Student: The target is the cnidarian Ragulator complex protein LAMTOR3: MTAVLGNYFQGLLSNIDGGLAFFVTDRNGVPIVKITNSKCPESATRASFLSTFAAATDQASKLGLSKNKRMICMYSSYQVVMFNYLPIVVTVIADSSANTGMILEMETEFSDVIEKMKSTILVKN

The starting nanobody, numbered sequentially, is: QLQLVESGGGLVQAGGSMRLSCAASRNVRLDRAGWHRQAPGKQRELVAKIVVMFTTEADSVKGRFTISRDNTKNTVYLQMNSLKVEDTAVYYCAARAAGRPNWYWGQGTQVTVSS

A model of the two together, with the target as the first chain:
Amino acid sequence: MTAVLGNYFQGLLSNIDGGLAFFVTDRNGVPIVKITNSKCPESATRASFLSTFAAATDQASKLGLSKNKRMICMYSSYQVVMFNYLPIVVTVIADSSANTGMILEMETEFSDVIEKMKSTILVKN
Amino acid sequence: QLQLVESGGGLVQAGGSMRLSCAASRNVRLDRAGWHRQAPGKQRELVAKIVVMFTTEADSVKGRFTISRDNTKNTVYLQMNSLKVEDTAVYYCAARAAGRPNWYWGQGTQVTVSS
């Protein structure tokens, strides 16, 4: 079961030219799915790194524009694209030169899978 | 190009069971697959689906029909138990290969439930 999800998300990461990591975590950065390659910076694998984006999207959701859906953080060598499916957070790490638009478009592929994972977590709580 | 071939349909008495199979023409992983049905004069409706590892059955068949997949055979199944006359329809398999956006449909297989 976990292997099936891992294979699915590994396939998604493989389709990103310049993709370094694909994380599916809870609010605290605890991984449900963790896919990385050898070029992924080790700091991006920490729960504290990943939980920062959950905190950020919570704050961004208080701006009177409704719930924040996505965040893109561009750095000199990397980019971080976060998708808000709280209590699940999806975080993609890629080279700064990777095609951000293609990463954003990947959401149309994985959104139904994440929503089903959300439903499973909510029922089991 | 992916082709899907349904089999297993036919005539069955009410209360009976039947298993439909949907075999892919190539050795591919099917991330998303499902069964739809269309009765005469009605619109096609989803019966059951698999999304990666998650299965869902329509309310009208829940508890009676079960969808499953065997990736080693590239085959999706629909086990139909406690069949009713209202289950009479042409059943279609639909699937999408891993990493590909296109949906493919089988030709359909007739299931007829007699009282």

Tutor: All structures and outcomes here come from comparing computed models of the interface, not from measurement.

Student: What does Arg29Tyr, in the binder's CDR1, do?

Tutor: Predicted affinity falls, so the starting sequence remains the working design. Arg29 only grazes the target's Asn7 and Tyr8, and tyrosine finds no lasting contact. Such faint contacts do little to explain the loss.

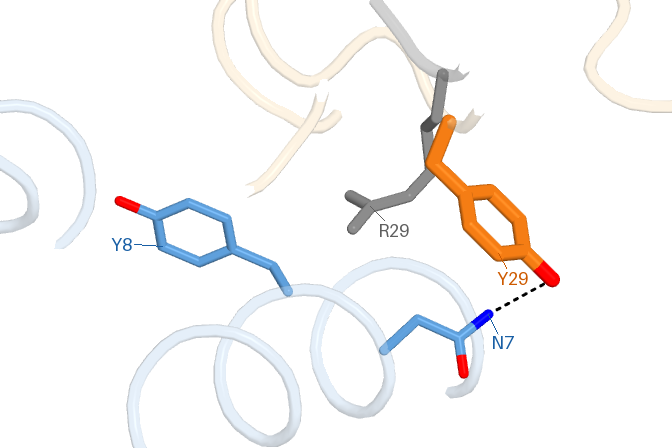
Arg29Tyr near Asn7 and Tyr8, with the old side chain gray, the new one orange and target residues blue. Each close-up shows one of several predicted models, with close polar atoms joined by dashes; a bond that most other predictions lack is treated as absent in the text.

Student: What about Ala98Leu in CDR3?

Tutor: This variant is a better predicted binder and becomes the working design. Alanine makes no steady contact, whereas leucine reaches the target's Tyr8, Gly11, Leu12 and Glu109. Glycine has no side chain, so leucine probably fills a hollow on that helix and buries nonpolar surface. Elsewhere, binder Arg29 gains a hydrogen bond to the target's Asn7 backbone and binder Phe54 meets target Thr120, while binder Thr56 loses its hydrogen bond to target Lys116.

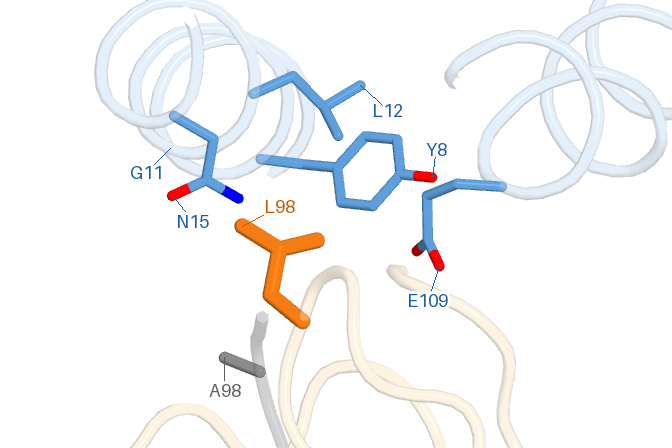
Ala98Leu with target Tyr8, Gly11, Leu12, Asn15 and Glu109.

Student: And Val52Leu with Phe54Asp, both in CDR2?

Tutor: Predicted binding is far weaker. In the working design, Val52 nestles among the target's Val4, Leu5, Tyr8 and Val113, and Phe54 lies against its Lys116, Met117 and Thr120. The variant cannot be placed reliably. Leucine may crowd the first patch, and charged aspartate may suit the second poorly, but the effects cannot be separated.

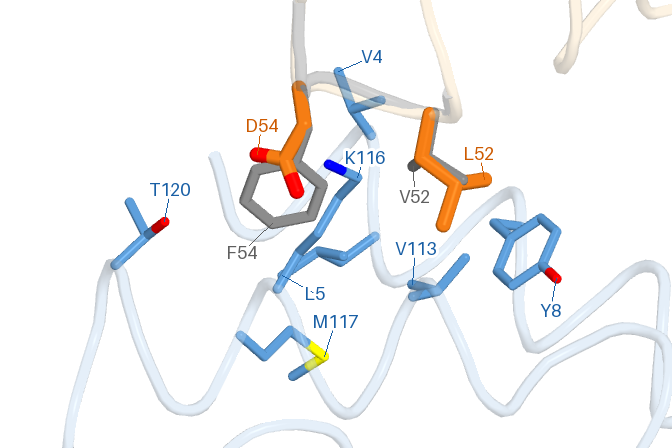
Val52Leu and Phe54Asp laid onto the earlier design's pose, with target Val4, Leu5, Tyr8, Val113, Lys116, Met117 and Thr120.

Student: How does Phe54Val fare alongside Thr56Ile?

Tutor: The pair is predicted to be strongly deleterious, and its binding position is uncertain. Valine is hydrophobic but perhaps too short to cover what the phenylalanine ring does. Thr56, also in CDR2, only brushes target Lys116, and isoleucine offers that charge no polar partner.

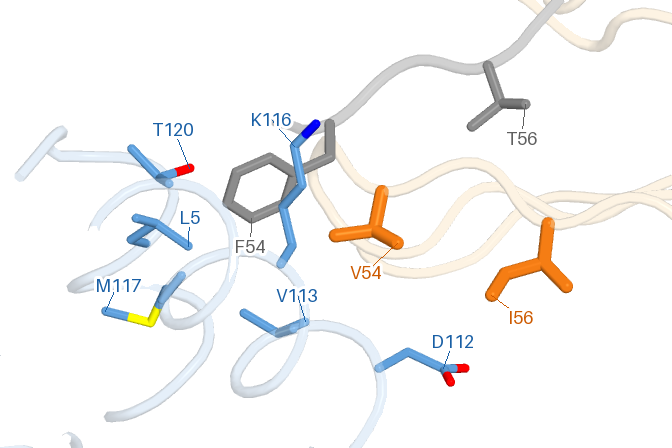
Phe54Val and Thr56Ile, with target residues including Lys116, Met117 and Thr120.

Student: Suppose Arg29Tyr comes with Leu98Tyr?

Tutor: Predicted affinity falls sharply. Tyr98 hydrogen bonds to the target backbone at Tyr8 and Leu12 and rests against Tyr8 and Gly11, but lacks leucine's packing with Leu12 and Glu109. Tyr29 gives up the bond to target Asn7 and just skims Val4. Although binder Thr56 regains its hydrogen bond, Arg32 loses its salt bridge to target Glu109, and Val52 parts from target Val4 and Leu5. New hydrogen bonds apparently cannot offset a disturbed interface.

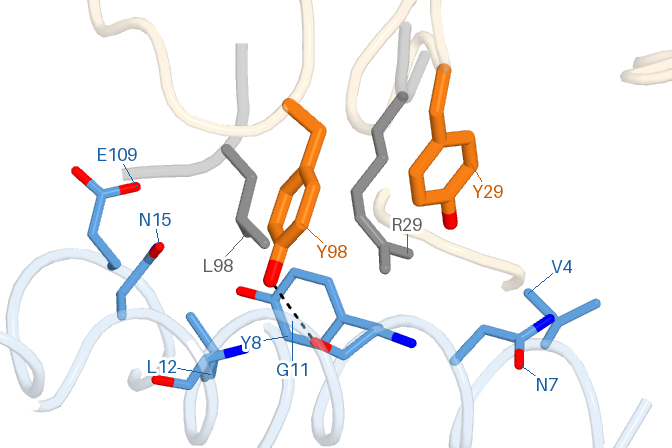
Leu98Tyr and Arg29Tyr, with target residues including Val4, Asn7, Tyr8, Gly11 and Leu12.

Student: What happens with Asp31Pro and Leu98His?

Tutor: That makes a much poorer predicted binder. In CDR1, proline keeps aspartate's contact with target Tyr8, though nearby Arg29 loses its bond to target Asn7. Histidine retains the target's Tyr8 and Gly11 but not Leu12 or Glu109. Its polar ring may fit less well than leucine, or proline may distort its loop.

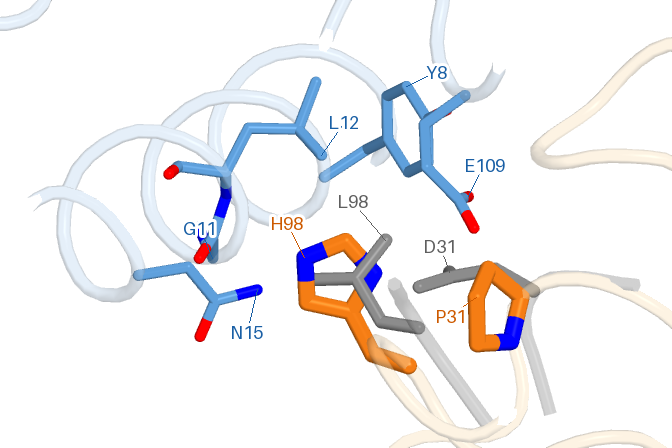
Leu98His and Asp31Pro with target Tyr8, Gly11, Leu12, Asn15 and Glu109.

Student: And Arg32Asp with Phe54Tyr?

Tutor: They are predicted to be very harmful, and no dependable arrangement emerges. Arg32, in CDR1, normally forms salt bridges with the target's Glu109 and Asp112 and hydrogen bonds to its Tyr8 and the Glu109 backbone. Aspartate would probably be repelled by those acids. Tyrosine at 54 adds a hydroxyl near target Met117, which could also carry a cost.

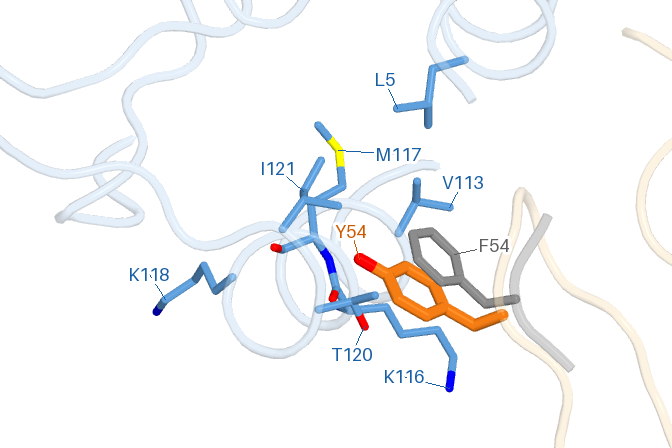
Phe54Tyr laid onto the earlier design's pose, with target residues including Lys116, Met117 and Thr120.

Student: What does Val52Met do alone?

Tutor: Predicted binding is much weaker. Valine's fit among the target's Val4, Leu5, Tyr8 and Val113 gives way to a complex with no settled geometry. Methionine is also hydrophobic, so shape is the likely issue: this site seems to need a short, branched side chain.

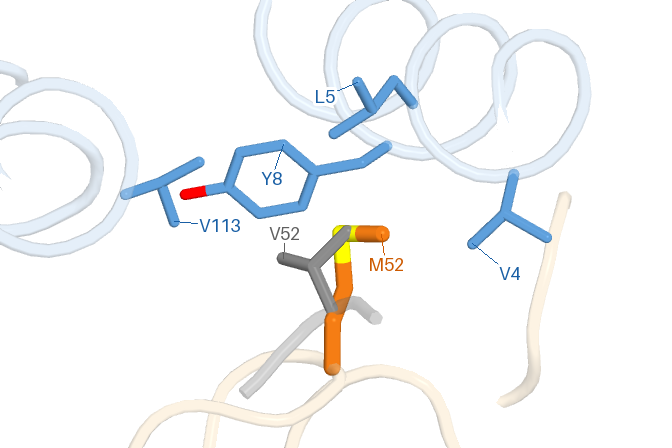
Val52Met with target Val4, Leu5, Tyr8 and Val113.

Student: How about Arg32Tyr?

Tutor: The mutation is predicted to be highly deleterious. Tyrosine touches and hydrogen bonds to the target's Tyr8 and Glu109, but cannot form salt bridges with Glu109 and Asp112. Binder Val52 also loses target Leu5, and binder Phe54 loses target Thr120. This suggests that hydrogen bonds cannot stand in for positive charge here.

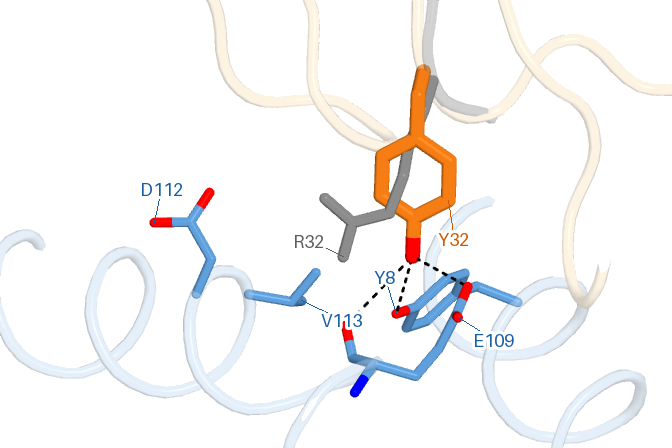
Arg32Tyr with target Tyr8, Glu109, Asp112 and Val113.

Student: And Arg32His together with Met53Val?

Tutor: Predicted affinity falls steeply. Histidine, shorter and mostly uncharged, leans on target Tyr8 and hydrogen bonds to Asp112, without salt bridges. In CDR2, Val53 trades the target's Met1 for Val4 while keeping Leu5. Binder Val51 gains contact with target Val113 and Thr56 bonds to target Lys116, while Phe54 loses target Thr120.

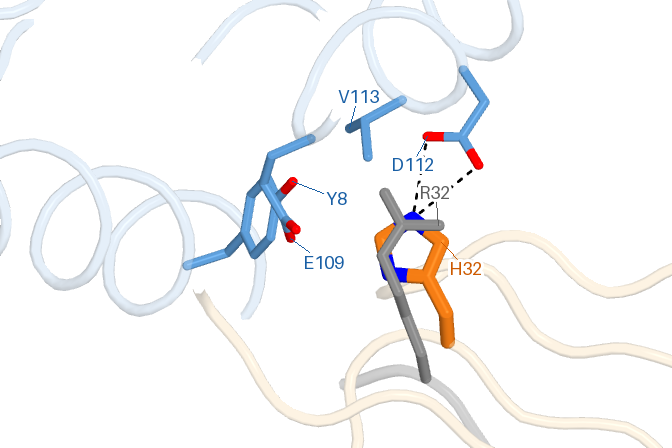
Arg32His with target Tyr8, Glu109, Asp112 and Val113.

Student: What about Met53Val by itself?

Tutor: It is predicted to be neutral, and the working design keeps methionine. The same exchange of target Met1 for Val4 occurs, and Phe54 again loses target Thr120. That points to Arg32His as the main cause of the previous drop.

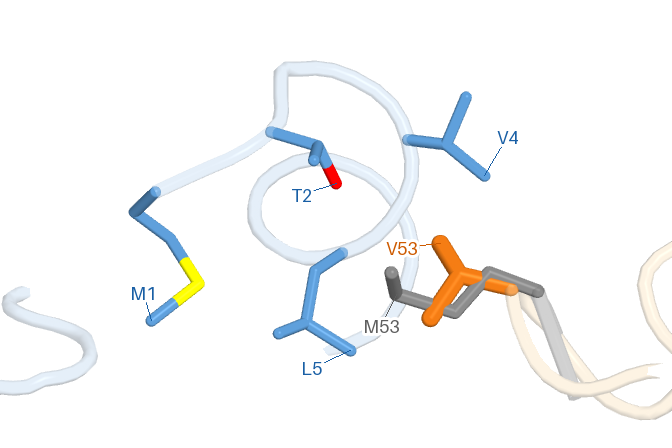
Met53Val with target Met1, Thr2, Val4 and Leu5.

Student: What comes of Val52Ala with Arg96Tyr?

Tutor: The variant is a far poorer predicted binder, with no trustworthy placement. Alanine probably underfills valine's hydrophobic site, while tyrosine removes the charge through which Arg96, in CDR3, pairs with target Glu109. Either or both could be responsible.

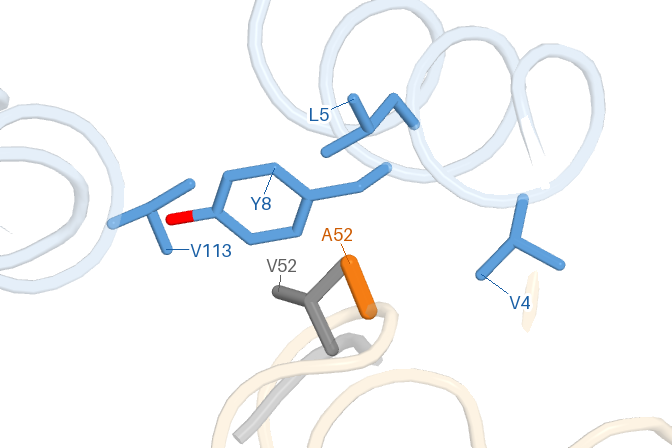
Val52Ala with target Val4, Leu5, Tyr8 and Val113.

Student: And Thr56Glu with Gly99Leu?

Tutor: Predicted binding is stronger, and both mutations join Leu98 in the working design. Glu56 turns a glancing contact with target Lys116 into a salt bridge. In CDR3, Gly99 hardly reaches the target's Asn15 and Glu109, whereas leucine settles against both, plus Leu12 and Met106, and its backbone hydrogen bonds to Glu109. Charge pairing and extra buried surface are both plausible gains, though their shares are unknown.

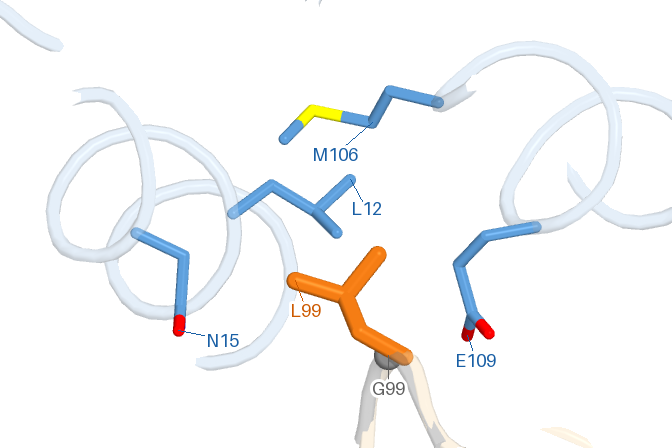
Gly99Leu with target Leu12, Asn15, Met106 and Glu109.

Student: How do Arg32Ser and Phe54Met affect that design?

Tutor: Predicted affinity falls a long way, and the nanobody's position becomes unclear. Small, neutral serine cannot reproduce arginine's salt bridges to the target's Glu109 and Asp112. Flexible methionine may also cover target Lys116, Met117 and Thr120 less well than a flat ring.

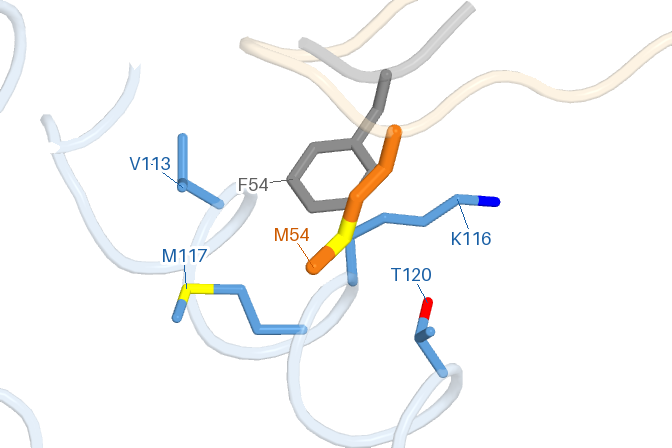
Phe54Met with target Val113, Lys116, Met117 and Thr120.

Student: What about Asp31Thr?

Tutor: It is predicted to be harmless but brings no gain, so Asp31 stays. Threonine sits against target Tyr8 as aspartate does, although binder Arg29 loses its packing against target Asn7. Negative charge at position 31 therefore seems dispensable.

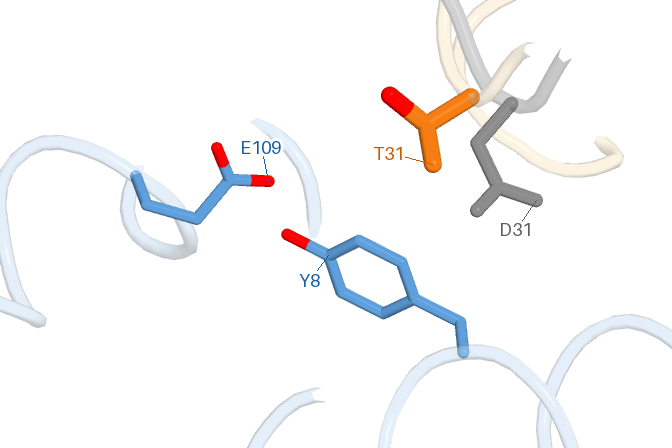
Asp31Thr with target Tyr8 and Glu109.

Student: And Arg96Tyr with Leu99Gln?

Tutor: This pair makes predicted binding far weaker. Tyr96 only grazes target Glu109, where arginine forms a salt bridge, and polar Gln99 holds none of leucine's contacts. Binder Arg32 also loses its hydrogen bond to target Tyr8. Lost charge and lost packing may both contribute.

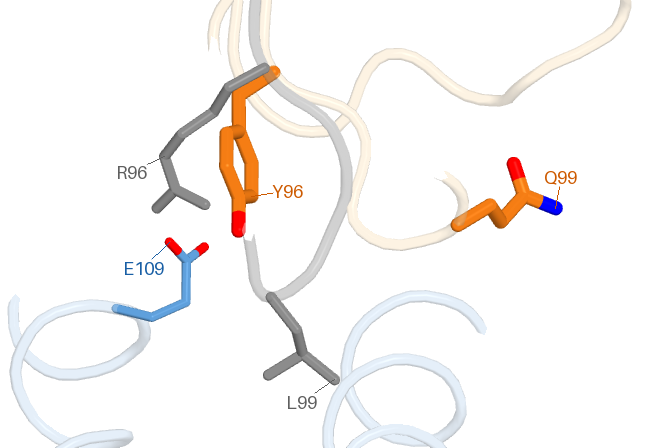
Leu99Gln and Arg96Tyr with target Glu109, the old binder laid onto the new pose.

Student: Which design comes out best overall?

Tutor: The one carrying Thr56Glu, Ala98Leu and Gly99Leu, a far better predicted binder than the start, with a confidently modelled interface: QLQLVESGGGLVQAGGSMRLSCAASRNVRLDRAGWHRQAPGKQRELVAKIVVMFTEEADSVKGRFTISRDNTKNTVYLQMNSLKVEDTAVYYCAARALLRPNWYWGQGTQVTVSS

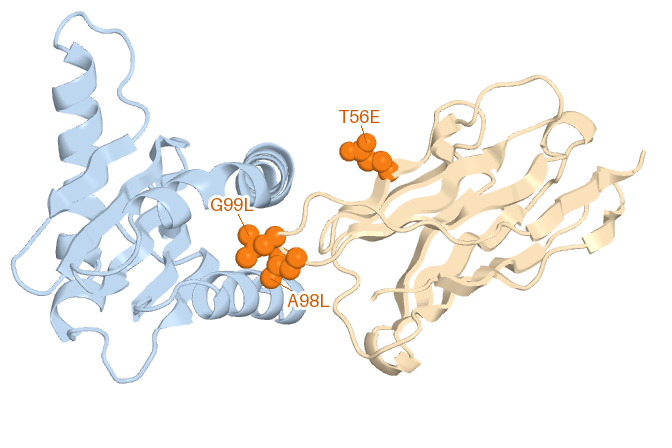
The whole final complex, with the target pale blue, the binder pale orange and side chains that differ from the start as orange spheres.

Student: So what does this target want from a binder?

Tutor: The predictions favor close hydrophobic packing against its helices, supported by complementary charges. In the binder, that means compact Val52 among the target's Val4, Leu5, Tyr8 and Val113, and leucines at 98 and 99 over its surface around Gly11, Leu12 and Met106. Phe54 appears to suit the patch around target Met117, although it is never changed alone.

For charge, they favor Arg32 facing the target's Glu109 and Asp112. Arg96 beside target Glu109 and Glu56 beside target Lys116 fit the same pattern, on evidence from paired mutations only.

Position 31 tolerates threonine and position 53 valine. The predictions argue against removing the charge at 32, resizing Val52 or putting tyrosine at 29 and, less directly, against replacing Phe54 or Arg96 or exchanging either CDR3 leucine for something more polar.